The target is a YdhG-like domain-containing protein from Actinomycetes, and the binder is a nanobody. The site is a mostly helical surface where a hydrophobic patch meets several charged side chains.

Target sequence: MSVVNEDAERLLAAREPRVAELARSLSALILAVYPEAVVTVDGGDIGFGSGTGYTGLVFVVTPHIRHVNLGIAGGATLPDPAGLMAGTGKVHRHVQIRHADDLARPELRELMVAALARRH

Starting nanobody: QLQLVESGGGLVQPGGSLRLSCEASGFTFGRLIDYWYRQAPGKQRELVAFILDTGTTGYADSVKGRFTISRDNAKNTVYLQMNSLRPEDTAIYYCVTLVFRGGKLELYWGKGTPVTVSS

The two are predicted to dock like this:
Amino acid sequence: MSVVNEDAERLLAAREPRVAELARSLSALILAVYPEAVVTVDGGDIGFGSGTGYTGLVFVVTPHIRHVNLGIAGGATLPDPAGLMAGTGKVHRHVQIRHADDLARPELRELMVAALARRH
Amino acid sequence: QLQLVESGGGLVQPGGSLRLSCEASGFTFGRLIDYWYRQAPGKQRELVAFILDTGTTGYADSVKGRFTISRDNAKNTVYLQMNSLRPEDTAIYYCVTLVFRGGKLELYWGKGTPVTVSS
């Protein structure tokens, strides 16, 4: 699976190859649980939501130097029994993705499905 | 080599039922999500239902309460029980699986099984 948005691919191609591949794989996982997502790119972030507006975002992929953050809109109120989420903001949270094996964790997929179910 | 083979499609009257099966063969380690997608003539593919390797399920609004996805791990088979069928359920139904293997995520698609709901 690959990210279909050309702006997203341009952003990732400029990053360190291992980080870019993690971001592509995380984006692929998002699209696997959220196939109708509208993909947007803004300021180094790849957004996944219901449209191009900020209000409809559910997930954000942010590549960093050595890892990728999965941003979760409204994550502060989601159950997180495995303690995957970090962040101290009032609404949003993120999960750090450091290795490809992090994407195979069942707790991550459960968290992502819970985030999608919340927005309905 | 992972292969997905759907069966159970056919012609059925409105209000009827069908059970689709999707048998996976080959190595099936690393299956994370199993899906049913469908594509009606002239329309884009749409998600019908999914089941996570944890057992959590989800459904498109158009099929909630009528369709049930399930999995039998001993048989490597995913099912879609379709009840109260309507003409708008007419489509080719595809079994799909997301696999994590070799550090990568890959989707595998079956060939599809046609379902026709007509008087």

Residues are numbered sequentially along each chain, without an antibody numbering scheme. Every structure here is computed, and every verdict on binding is a prediction drawn from a modeled interface, not a measurement.

At the start, the nanobody's CDR1 meets target Ala32 and Arg109, while CDR2 covers Arg109, Glu110 and Val113. CDR3 reaches target Leu29, Ala32 and the stretch from Ala100 to Ala104. Each trial is compared with the parent sequence, the best design so far.

## Trial 1: Position 35

With glutamine in place of Tyr35 in CDR1, the nanobody is predicted to bind better. Like tyrosine, glutamine rests against target Ala32 and hydrogen-bonds to its backbone. The differences lie in CDR3, where Leu98 moves from target Ala32 to Leu29, and Leu105 from target Leu29 to Ser25. These exchanges do not clearly explain the gain. The swap is kept.

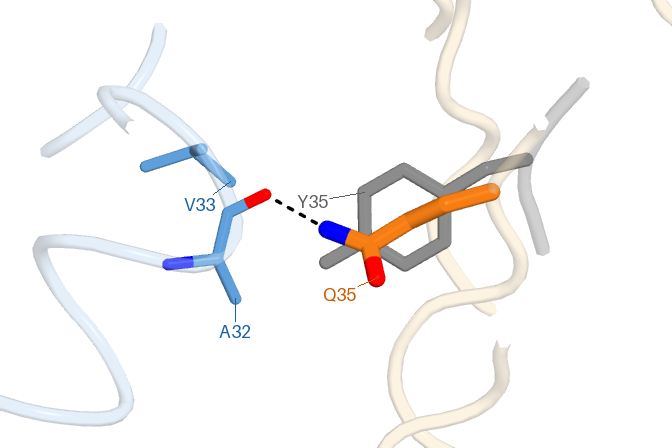
Glutamine (new, orange) in place of Tyr35 (old, gray), with target Ala32 and Val33 in blue. The close-ups each come from a single predicted structure, whose polar contacts are dashed; a bond that most other predictions lack is treated as absent in the text.

## Trial 2: Position 105

Methionine in place of Leu105 in CDR3 is predicted to boost binding. Leucine touches target Ser25 and Leu103; methionine keeps both and adds Ala28 and Leu29. Its longer, flexible chain probably follows this largely nonpolar surface more closely. Although binder Ile33 loses contact with target Arg109, this design becomes the parent sequence.

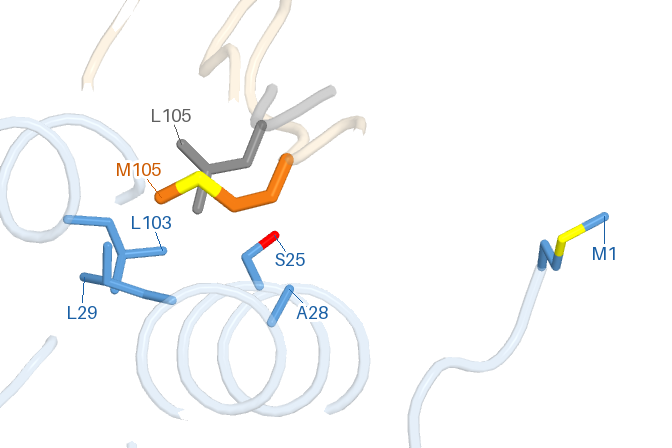
Methionine in place of Leu105, with target Ser25, Ala28, Leu29 and Leu103.

## Trial 3: Position 104

Arginine in place of Lys104 in CDR3 leaves predicted binding about the same. Lysine lies against target Glu21, whereas arginine only grazes Glu21 and Ser25. Either the retained positive charge suffices or this contact matters little. Lysine stays.

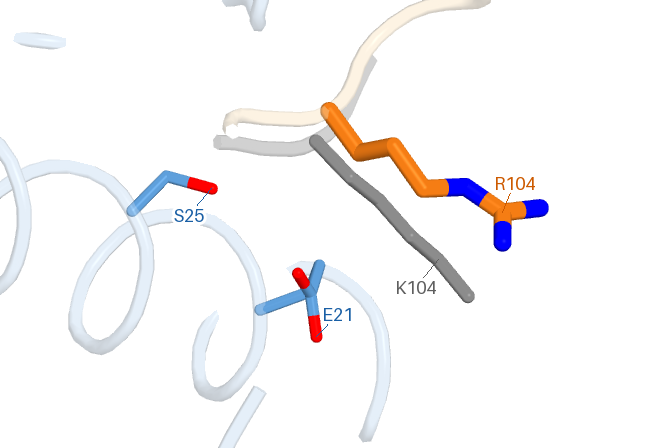
Arginine in place of Lys104, with target Glu21 and Ser25.

## Trial 4: Position 98

Given isoleucine in place of Leu98 in CDR3, the design is predicted to bind far more weakly. In the parent sequence, leucine spans target Leu29 and Ala32, but isoleucine reaches only Ala32. The two are the same size, so branching nearer the backbone may be what spoils the fit. Renewed contact between binder Ile33 and target Arg109 does not compensate, and the swap is dropped.

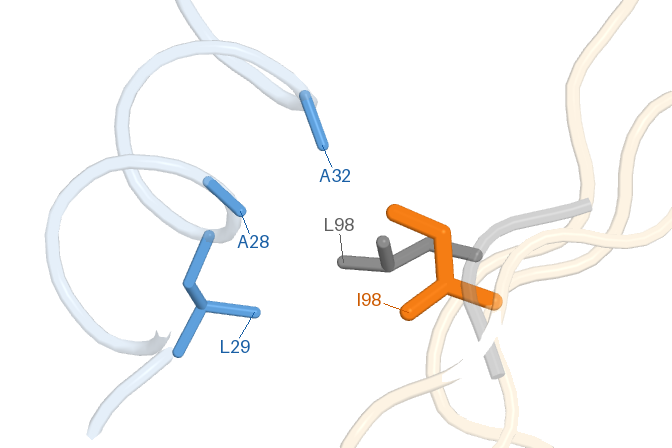
Isoleucine in place of Leu98, with target Ala28, Leu29 and Ala32.

## Trial 5: Position 32

Glutamate in place of Leu32 in CDR1 makes the nanobody far less likely to bind, by the model. Leucine lies against target Arg109, and an acid might seem a natural partner there, yet the variant cannot be placed reliably on the target. Arginine has a hydrocarbon stem as well as a charged tip, and this spot may call for nonpolar packing. Leucine is retained.

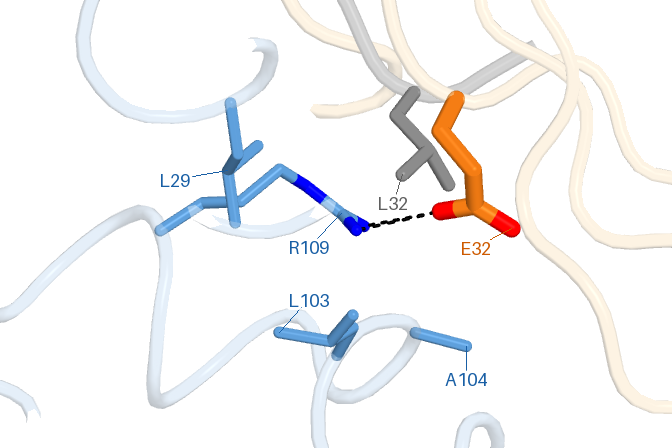
Glutamate in place of Leu32, with target Leu29, Leu103, Ala104 and Arg109.

## Trial 6: Position 32 again

Proline in place of Leu32 is predicted to diminish binding sharply. Proline still touches target Arg109, but the nanobody shifts, and its Leu52 comes away from target Val113. Proline's ring restricts the backbone and may reshape CDR1, so nonpolar character alone seems insufficient. The parent sequence stands.

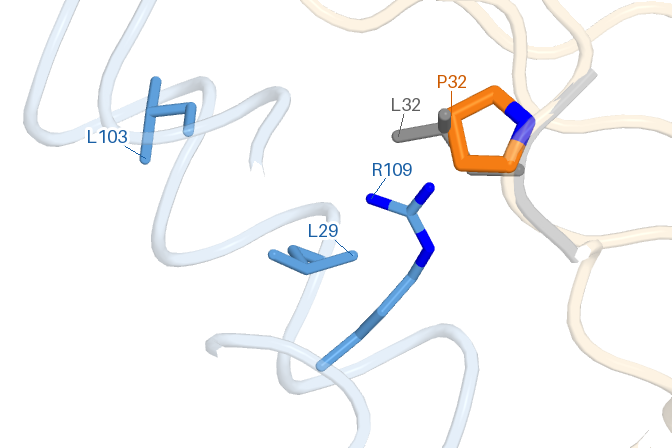
Proline in place of Leu32, with target Leu29, Leu103 and Arg109.

## Trial 7: Position 50

With leucine in place of Phe50 in CDR2, the design is predicted to bind much worse. The phenyl ring bridges target Val33 and Val113, while leucine meets only Val33. A broad side chain is probably needed to cover both valines, and phenylalanine stays.

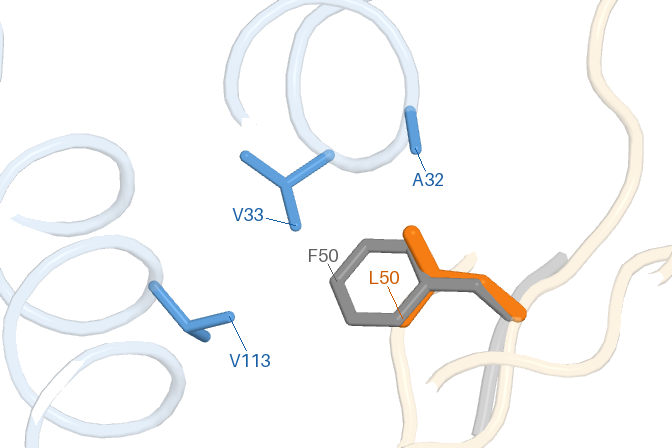
Leucine in place of Phe50, with target Ala32, Val33 and Val113.

## Trial 8: Position 52

Glutamine in place of Leu52 in CDR2 is predicted to diminish binding greatly. Leucine's packing against target Arg109, Glu110 and Val113 gives way to a hydrogen bond with Arg109. Binder Phe50 loses target Val33, and binder Thr54 moves its packing from Glu110 to Pro106. The new bond and added contacts elsewhere apparently cannot repay the lost hydrophobic packing. The swap is discarded.

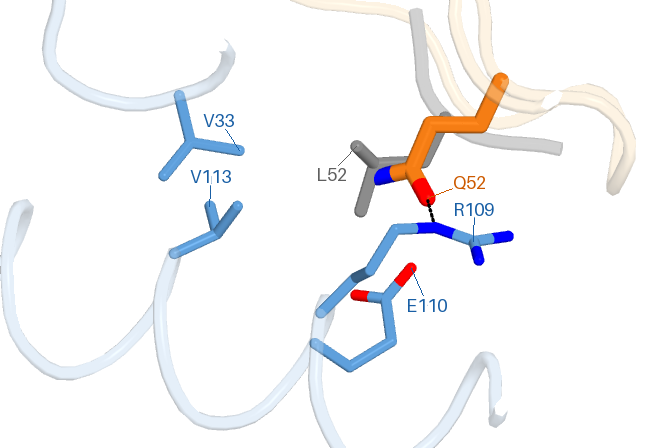
Glutamine in place of Leu52, with target Val33, Arg109, Glu110 and Val113.

## Trial 9: Position 52 again

A nanobody with tryptophan in place of Leu52 is predicted to bind far more weakly. Tryptophan keeps leucine's partners, but binder Phe50 loses both target valines. Binder Leu32 also rearranges, leaning on target Ala104 and bonding to Arg109 through its backbone. The bulky ring plausibly keeps its own contacts at its neighbor's expense, so leucine remains.

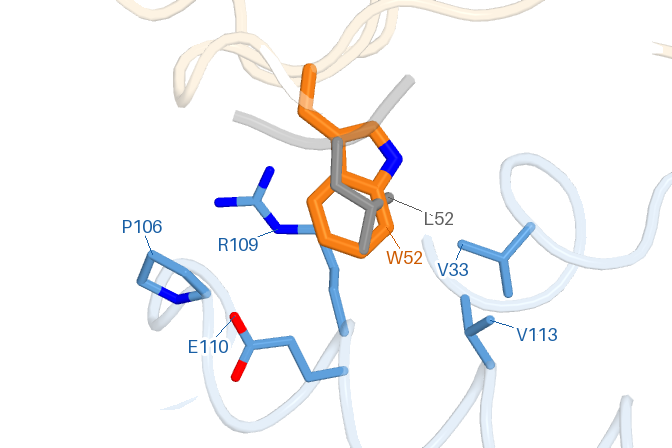
Tryptophan in place of Leu52, with target Val33, Arg109, Glu110 and Val113.

## Trial 10: Positions 29, 104 and 105

This trial puts serine in place of Phe29 in CDR1, with arginine in place of Lys104 and phenylalanine in place of Met105 in CDR3. The result is predicted to bind worse. Binder position 29 has no steady target contact in either form. Arginine gives up target Glu21, and Phe105 holds Ser25, Leu29 and Leu103 but misses Ala28. Removing Phe29 might unsettle CDR1 from within, but no single swap can be blamed. None is carried forward.

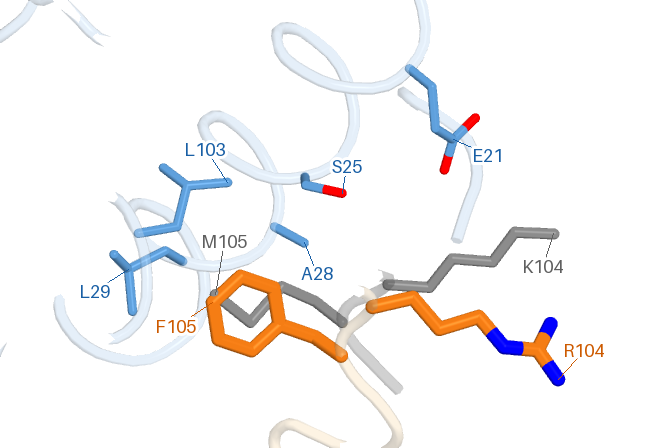
Phenylalanine in place of Met105 and arginine in place of Lys104, with target Glu21, Ser25, Ala28, Leu29 and Leu103.

## Trial 11: Position 56

Valine in place of Thr56 in CDR2 leaves the design less likely to bind, by the model. Threonine hydrogen-bonds to target Glu110, whereas valine merely touches it. Because the two have similar shapes, the loss points to the value of a hydroxyl beside the carboxylate. Threonine is kept.

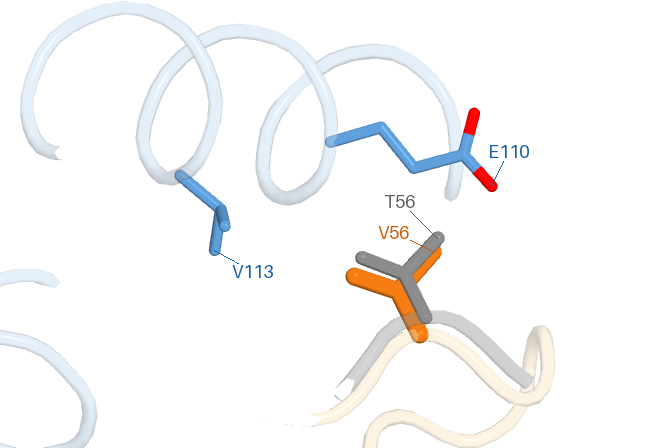
Valine in place of Thr56, with target Glu110 and Val113.

## Trial 12: Position 105 again

With glutamine in place of Met105, the nanobody is predicted to bind far worse. Methionine covers target Ser25, Ala28, Leu29 and Leu103, but the variant has no dependable modeled position from which to read contacts. Glutamine has similar reach, so its polar amide is the likely mismatch with the target's leucines. The swap is set aside.

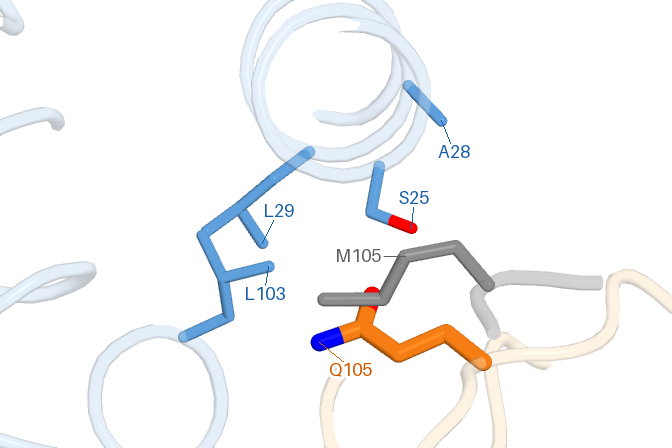
Glutamine in place of Met105, overlaid on the parent's pose, with target Ser25, Ala28, Leu29 and Leu103.

## Trial 13: Positions 35, 58 and 105

This trial puts tyrosine in place of Gln35 in CDR1, valine in place of Gly58 in CDR2 and phenylalanine in place of Met105 in CDR3. The result is predicted to bind more tightly. In the parent sequence, Gln35 now offers only its hydrogen bond to the backbone of target Ala32; tyrosine keeps the bond and adds packing. Valine brushes target Val113, where glycine has no steady contact. Phe105 retains methionine's partners except Ala28, and binder Leu98 loses target Leu29.

Added nonpolar surface may help, but the credit belongs to the set: tyrosine trails glutamine in trial 1, and Phe105 is part of the rejected combination in trial 10. All three swaps enter the parent sequence.

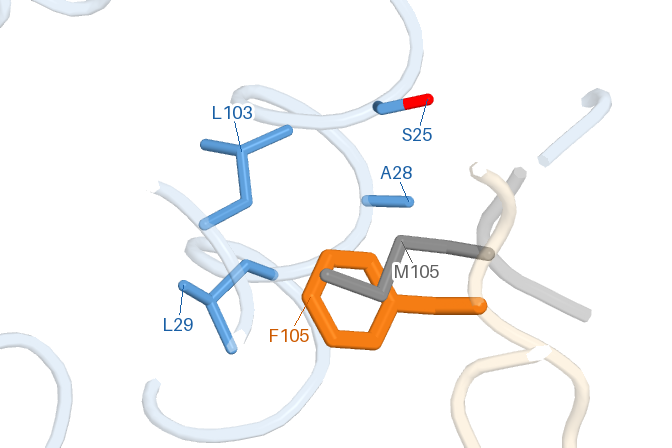
Phenylalanine in place of Met105, with target Ser25, Ala28, Leu29 and Leu103.

## Trial 14: Position 107

Methionine in place of Leu107 in CDR3 leaves predicted binding essentially unchanged. Leucine has no steady partner in the parent sequence, while methionine reaches target Ala32. Binder Tyr35 and Leu98 already cover that alanine, which may be why the contact adds little. The swap is not adopted.

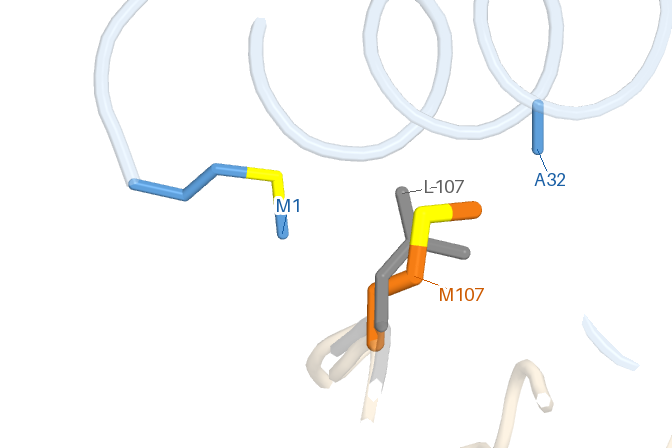
Methionine in place of Leu107, with target Met1 and Ala32.

## Trial 15: Position 35 again

Tryptophan in place of Tyr35 makes the design much less likely to bind, by the model. The hydrogen bond and packing with target Ala32 survive, and binder Ile33 gains target Arg109. However, binder Leu52 loses target Val113, and binder Leu98 loses Ala32. As in trial 9, the larger ring seems to displace other side chains from their partners. Tyrosine stays.

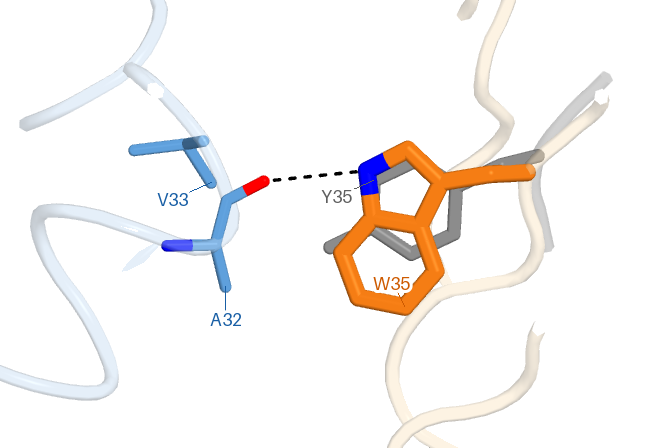
Tryptophan in place of Tyr35, with target Ala32 and Val33.

## Trial 16: Positions 33, 98 and 105

With tyrosine in place of Ile33 in CDR1, plus tyrosine in place of Leu98 and leucine in place of Phe105 in CDR3, the nanobody is predicted to bind far worse. Beforehand, Ile33 grazes target Val33 and Arg109, Leu98 meets Ala32, and Phe105 covers Ser25, Leu29 and Leu103. Afterward, the model settles on no trustworthy arrangement. The tyrosines may crowd the interface, but the swaps cannot be judged separately, and all are dropped.

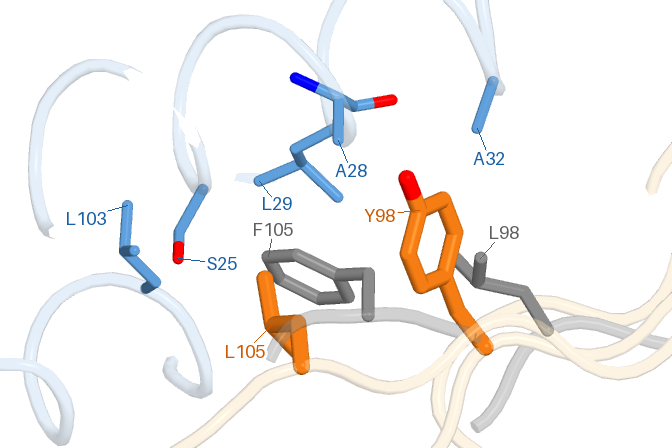
Leucine in place of Phe105 and tyrosine in place of Leu98, with target Ser25, Leu29, Ala32 and Leu103.

## Trial 17: Positions 33, 54 and 58

Phenylalanine in place of Ile33 in CDR1, together with isoleucine in place of both Thr54 and Val58 in CDR2, is predicted to diminish binding steeply. Light contacts grow firmer: Phe33 presses on target Val33 and Arg109 and adds Leu29, while Ile58 settles on Val113. Yet positions 54 and 56 both lose their hydrogen bonds to target Glu110, binder Leu52 leaves that glutamate, and binder Phe50 leaves Val113. These losses probably outweigh the new packing, though no swap is isolated. The parent sequence is unchanged.

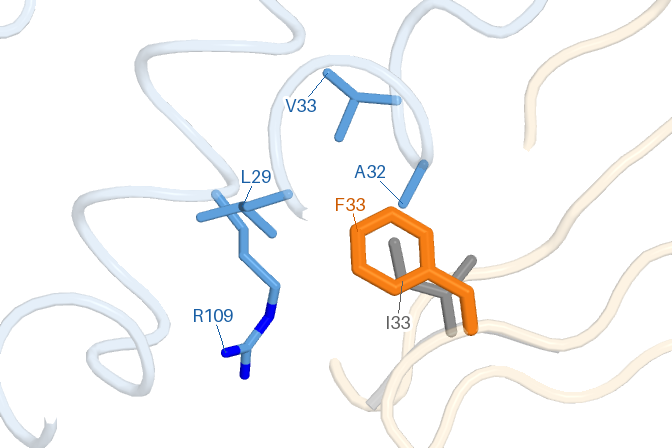
Phenylalanine in place of Ile33, with target Leu29, Ala32, Val33 and Arg109.

## The resulting design

The best design comes from trial 13 and is predicted to bind far better than the starting nanobody, with a confidently modeled interface. Because position 35 returns to tyrosine, its only net swaps are valine in place of Gly58 and phenylalanine in place of Leu105.

Final sequence: QLQLVESGGGLVQPGGSLRLSCEASGFTFGRLIDYWYRQAPGKQRELVAFILDTGTTVYADSVKGRFTISRDNAKNTVYLQMNSLRPEDTAIYYCVTLVFRGGKFELYWGKGTPVTVSS

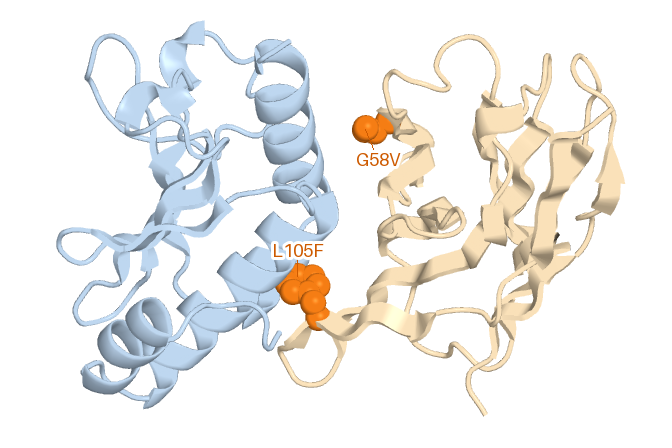
The final complex, with the target pale blue, the nanobody pale orange, and its changed side chains, Val58 and Phe105, as orange spheres.

## What the target wants

The predictions favor closely fitted hydrophobic side chains at the heart of the interface. Binder Phe50 spans target Val33 and Val113, and leucines at binder positions 32, 52 and 98 meet target Arg109, the patch from Arg109 to Val113, and Ala32, respectively. Position 105 suits a large nonpolar residue over target Leu29 and Leu103: methionine, or phenylalanine alongside Tyr35 and Val58.

Among polar contacts, the favored designs keep tyrosine or glutamine at position 35 bonded to the backbone of target Ala32, Thr54 and Thr56 bonded to target Glu110, and a salt bridge from Asp53 to target Arg109, although Asp53 itself is untested. Positions 104 and 107 tolerate the conservative swaps tried.

The predictions disfavor polar or charged replacements at 32, 52 and 105, proline at 32, a smaller side chain at 50, isoleucine at 98, tryptophan at 35 or 52, and loss of the hydroxyls facing Glu110. Above all, they argue against gaining new contacts at the cost of the packing around Phe50 and Leu52.